Reshaping a nanobody against a DUF4232 protein

The target was a DUF4232 domain-containing protein from Allokutzneria, possibly just one domain of it. The site was a face of beta strands, bordered by loops and bits of helix.

Target sequence: MNRNTVVRGITAAAVAFGGLAVATTGVANAGTPAPCTASELTATAGDGQQGQDPLFRQLVVEFKAKDGVHCQLKGLPGELTFYKDGKPIPVTPKVKDADRAQVIDVRGIDTATLIVDIPKDGAPVTPTDEVSFTLPSANADVIRLPYTAGVAETPTISPVIGPTG

Starting nanobody: QVQLQESGGGLVQPGGSLRLSCAASGSTFIIFKVGWYRQTPGNQRELVATIFASGSTDYADSLKGRFTISRENAENTVYLQMNSLKPEDTAIYYCKYLLRPGGEYPEHYWGQGTQVTVSS

In silico complex, binder last:
């Protein structure tokens, strides 16, 4: 065992009263939700607009926390990549509204939404069957979703948005 | 300025049907998705159904088969058809739009709610 201490002299201070020593080793701090991981979320992709924007269509991704999960997202997706038959179609997206990034609490009906604007006229459209990106989270886990509407340069990404405005 | 107007609530007997509607009006905007939610006193709002602008839909598991969300593109109006209503469906029903007004930042907008009461 450690000398000085290790756990010994310090244990009196730890009795600052977190509860039993055994319980304190397993107690999590519930005051600050952790950054979301891919396994904590269900991600659903949809097309945002049917013909209302003459210049862009939107990839809209909704992140819903699984039952009992409360975690956080903030900022821009990374490594946005499209695919056709397993072959990557890399893009260099523009960034919009980076200064509006907010911490988004994801829990229950409080979902987070990612919007990617993709040009539809005036640029060659490359066929796609999937899209991937890293979560806007400290964990930066990879999300890969079906996406068949095609892609043209230059998509625009913006920070994930939450249930409150 | 975006305004949402819900309608179609009311009193209905068990087994009956209601159709709720939620119309978005105001300046030009781009709609990304719309949801219906419900709330009973003392509880948090719960999801009922969502529809993306593309027409893709999703439902709370317990409500599949009884409730149908649909959208009228030309009117910026979303409907919730509620069939085989039960007393536990009694709640205030709210619509929520995710939309981007006039090139602005996209935001969520809530309706004021419409009461649905299922009672004999």

Every structure and outcome here was computed, and none was measured. In the starting model, the nanobody's F32, in its CDR1 loop, lay against target Q58, V60 and I115, while K33 formed a salt bridge with target E62. The CDR2 and CDR3 loops also met the site. Each variant was built on and compared with the current lead, and only improvements were carried forward.

R100P, in CDR3, was predicted to be very harmful. The arginine had formed a salt bridge with target D117, and the variant could not be placed reliably. Proline removes the charge and constrains the backbone, and either might have mattered.

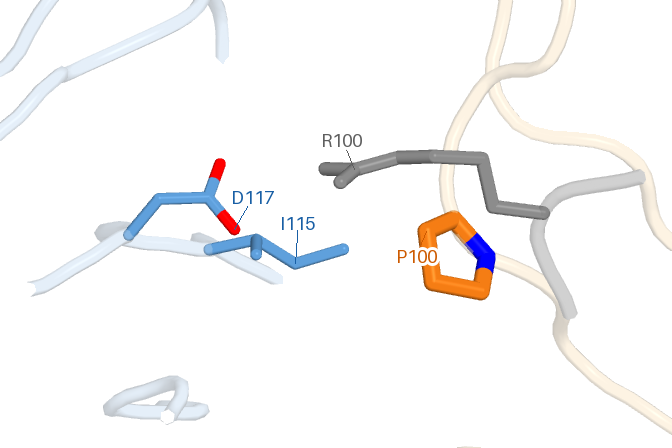
R100P is overlaid on the earlier pose, with the old side chain gray, the new one orange, and target I115 and D117 blue. In every panel, a dashed line is a polar contact in that particular model; the text follows the consensus of the predictions, so the two can differ.

I31E, in CDR1, was predicted to be harmless but no help. Isoleucine had only grazed target G48 and Q49. The pose shifted and glutamate also brushed Q52, but its charge apparently found no useful partner.

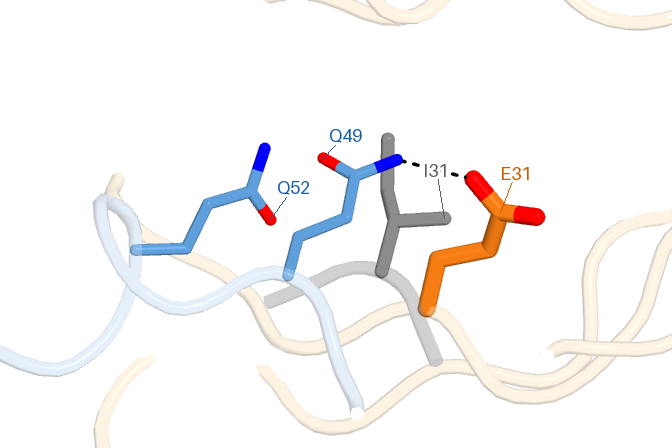
I31E is shown with target Q49 and Q52.

Combining F32K with the CDR2 swaps A53V and S54W was expected to hurt badly. A53 had rested on target G48, and S54 had hydrogen-bonded to target D47. No convincing complex emerged, perhaps because lysine suited the greasy V60 and I115 patch poorly, or because CDR2 grew too bulky.

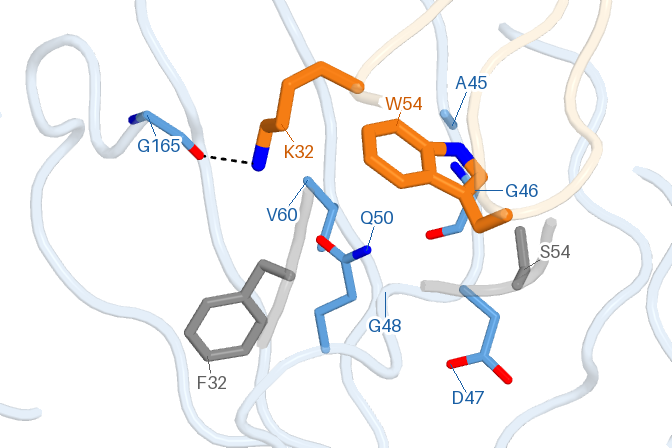
S54W and F32K appear with target residues including D47, G48 and V60.

The CDR1 swaps I30N, F32W and K33N were together predicted to be harmful. I30 had leaned on target D53, and the new binding mode was uncertain. Asparagine could not keep K33's salt bridge to target E62, a plausible cost, though tryptophan's size may also have counted.

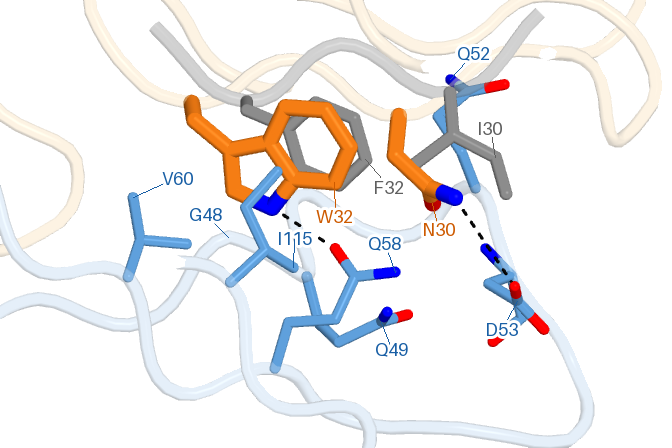
F32W and I30N appear with target D53, Q58, V60 and I115.

I30V, F32Y and H108F were expected to help greatly, and this variant became the current lead. V30 reached target G48 and Q52 as well as D53, and Y32 kept the old ring's contacts. In CDR3, histidine had touched target P163 and hydrogen-bonded to the G162 backbone, whereas F108 settled against I161 and G162. Binder K33 also gained a hydrogen bond to the target T111 backbone, and binder E107 a salt bridge to target R100. The overall fit seemed closer, but no single swap could take the credit.

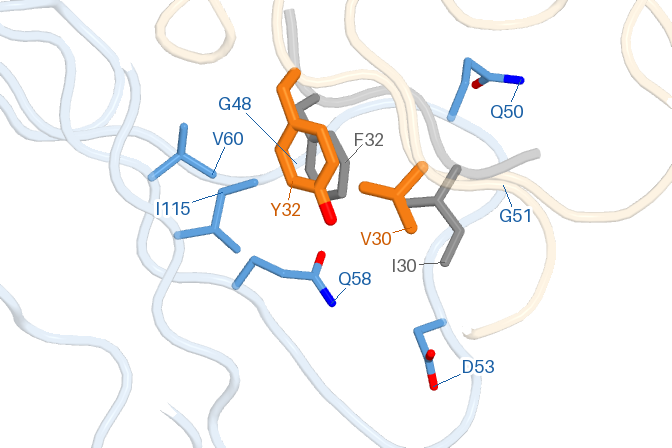
I30V and F32Y are shown with target G48, D53, Q58, V60 and I115.

S54D was predicted to be helpful and joined the current lead. Serine by then only skimmed target A45 and G46, and aspartate only skimmed D47, so the contacts did not explain the gain.

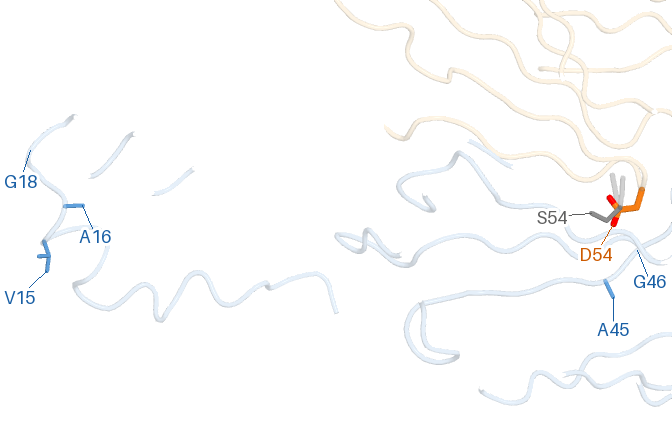
S54D appears with target residues including A45 and G46.

A variant with F29Y, Y32W and Y105R was expected to hurt severely. F29 had been marginal, near target Q52, but Y32 had covered the hydrophobic patch and CDR3's Y105 had lain against target D97 and R100. No dependable pose remained. Tryptophan may have crowded the patch, or the target's arginine may have repelled the new one.

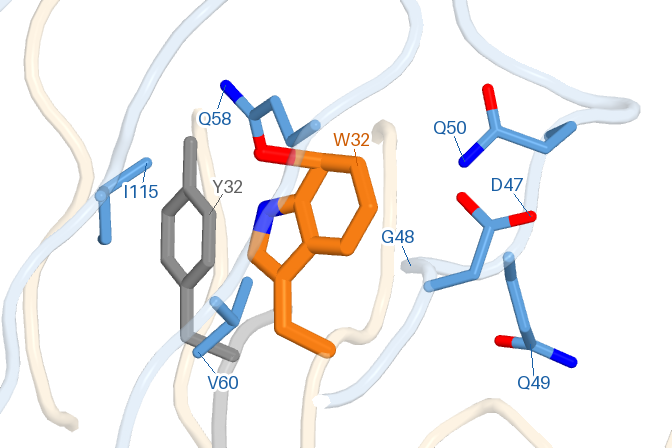
Y32W is shown with target residues including Q58, V60 and I115.

F52R, A53G and F108S were predicted to be harmful as a set. In CDR2, R52 kept phenylalanine's contact with target E62 but lost T111, while G53 traded contact with target G48 for a backbone hydrogen bond to Q50. S108 let go of target I161 and G162. Losing that ring was a plausible cost, even though binder L98 picked up I161.

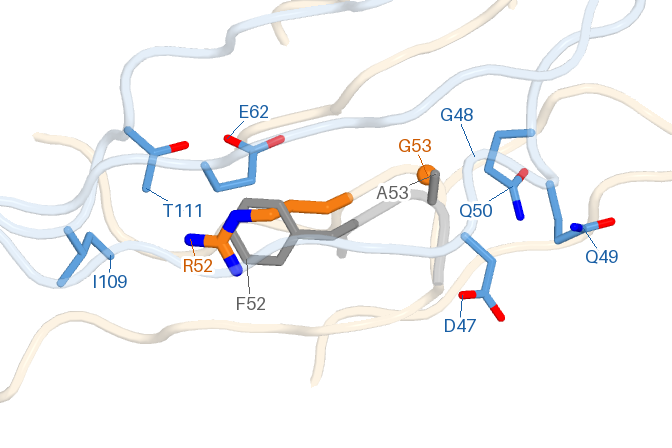
A53G and F52R appear with target G48, Q50, E62 and T111.

F29R, L98M and Y105R were expected to hurt a great deal. L98, in CDR3, had sat against target T113, and the variant found no clear placement. Arginine near target R100 was again a suspect, though never tested alone.

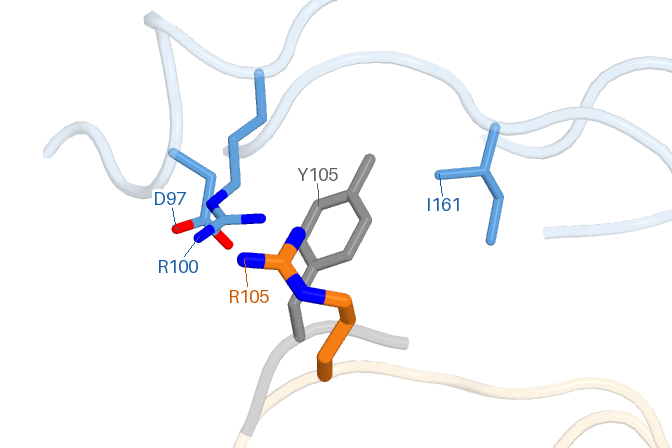
Y105R is shown with target D97, R100 and I161.

Y32E, Y59F and L98I were predicted to be very harmful. Y59, in CDR2, had scarcely reached target I109. With no trustworthy pose the cause was unclear, but a charge replacing the ring over target V60 and I115 seemed a likely one.

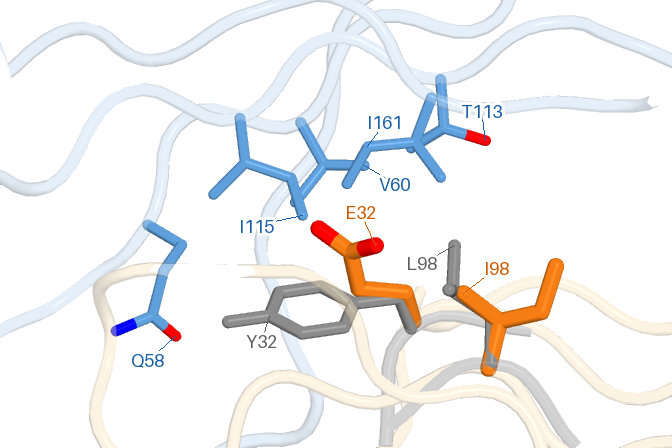
Y32E and L98I are overlaid on the earlier pose beside target Q58, V60, T113, I115 and I161.

The CDR3 swap G103D was expected to make little difference and was not kept. Both residues hydrogen-bonded to target K96 through their backbone, which probably made the side chain unimportant.

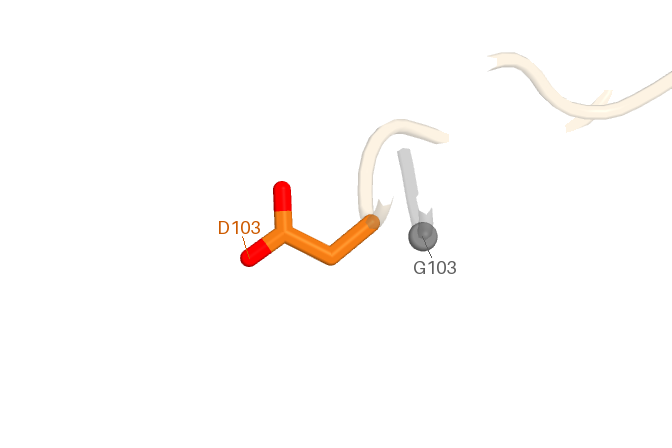
G103D is shown with no target residue near enough to draw.

Together, Y32I, F52Y and Y105N were predicted to be strongly harmful. I32 held target V60 and I115 but lost Q58, and N105 kept only faint contact around target D97 and R100. Y52 added target K64, and binder V30 and A53 gained contacts too. However, K33 lost its bond to the target T111 backbone, and framework residues Y37 and L47 lost target D110. The smaller side chains at 32 and 105 may have seated the nanobody less well.

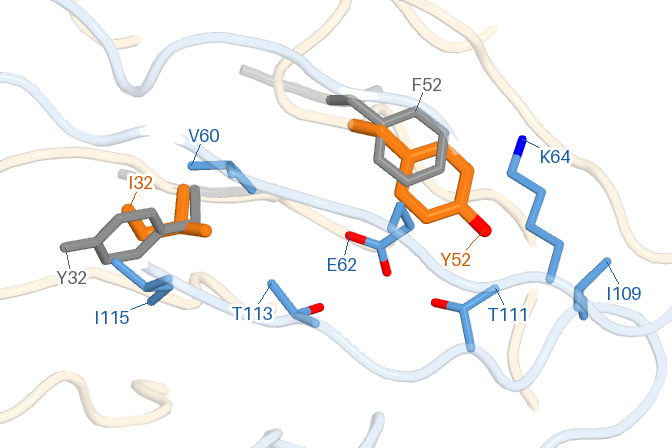
Y32I and F52Y appear with target V60, E62, K64, T111 and I115.

T28W, V30Y and D54K were expected to hurt sharply. V30 had pressed on target Q52, with T28 just within its reach, and the variant had no reliable pose. Large rings may have overfilled this edge, and the swap at 54 also reversed the charge of an earlier gain.

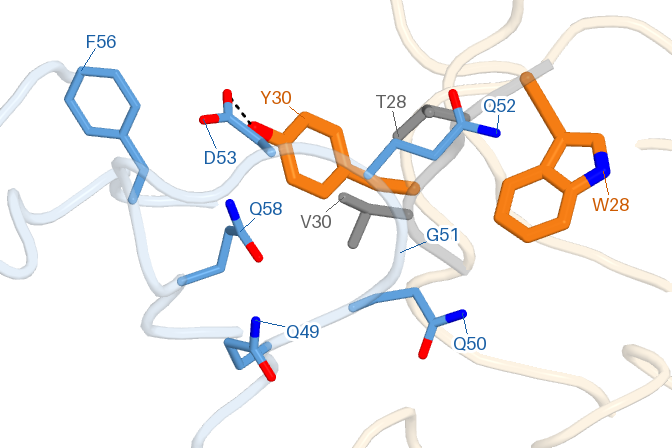
V30Y and T28W are shown with target residues including Q52, D53 and F56.

T28S, F52R and A53S were predicted to be helpful, and all three entered the current lead. S28 made no lasting contact, while S53 exchanged alanine's contact with target G48 for a hydrogen bond to the D47 backbone. R52 kept both target E62 and T111, placing a positive side chain beside an acid. Its success here suggested that the earlier F52R variant had suffered from its companion swaps.

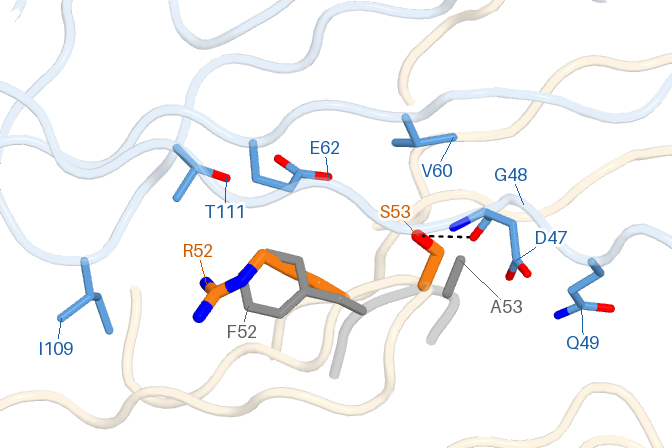
F52R and A53S appear with target D47, G48, E62 and T111.

I31L, E104D and E107D were expected to hurt. L31 kept its contact with target Q49 and added a backbone hydrogen bond, and position 104 stayed at the fringe of target K96. The shorter D107, however, lost the salt bridge to target R100, which may have outweighed the gain.

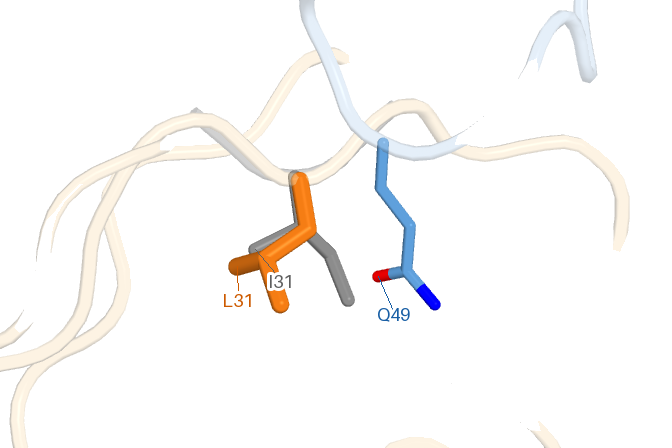
I31L is shown with target Q49.

S53Y, Y59F and L98I were predicted to be very harmful, leaving no credible pose. Tyrosine probably could not fit where serine had bonded to target D47. The other two swaps had also appeared in an earlier poor variant, so neither could be cleared.

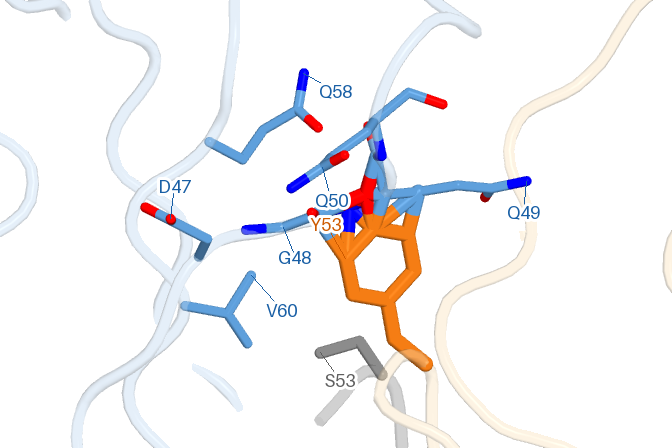
S53Y appears with target residues including D47, G48 and Q49.

The best design carried T28S, I30V, F32Y, F52R, A53S, S54D and H108F. It had a confidently modelled interface and was predicted to be far better than the start.

Final sequence: QVQLQESGGGLVQPGGSLRLSCAASGSSFVIYKVGWYRQTPGNQRELVATIRSDGSTDYADSLKGRFTISRENAENTVYLQMNSLKPEDTAIYYCKYLLRPGGEYPEFYWGQGTQVTVSS

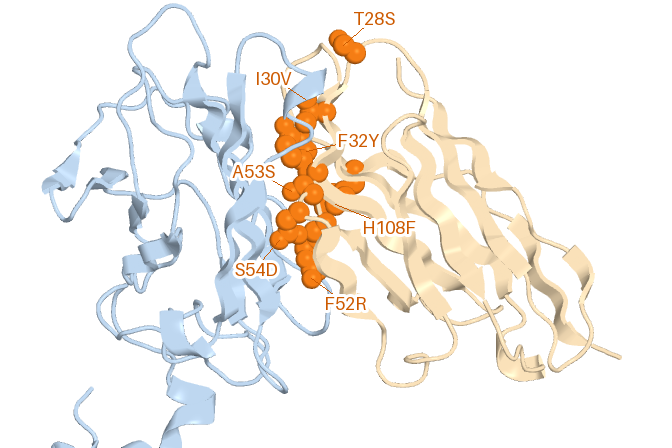
The whole final complex shows the target in pale blue and the binder in pale orange, with changed side chains as orange spheres.

Against this target, the predictions favored a medium-sized aromatic ring at binder position 32, covering target V60 and I115. In the final model, tyrosine there also hydrogen-bonded to target Q58. They favored rings in CDR3 too, with Y105 against target D97 and R100 and F108 against I161, supported by binder P106 on target I115 and I161 and binder L98 on target T113.

Around that core, the preferred design matched charges: binder K33 with target E62, binder R100 with target D117, binder D58 with target K64, and binder E107, with its full glutamate reach, with target R100. CDR2 did best with arginine at 52, a small hydrogen-bonding serine at 53 and aspartate at 54.

The predictions disfavored proline at binder position 100. They also went against variants with a charge, isoleucine or tryptophan at 32, extra bulk at 28, 30 or 53, a replacement for L98, a shorter acid at 107, or no ring at 105 or 108. Those warnings came from combined swaps, so each is less certain on its own.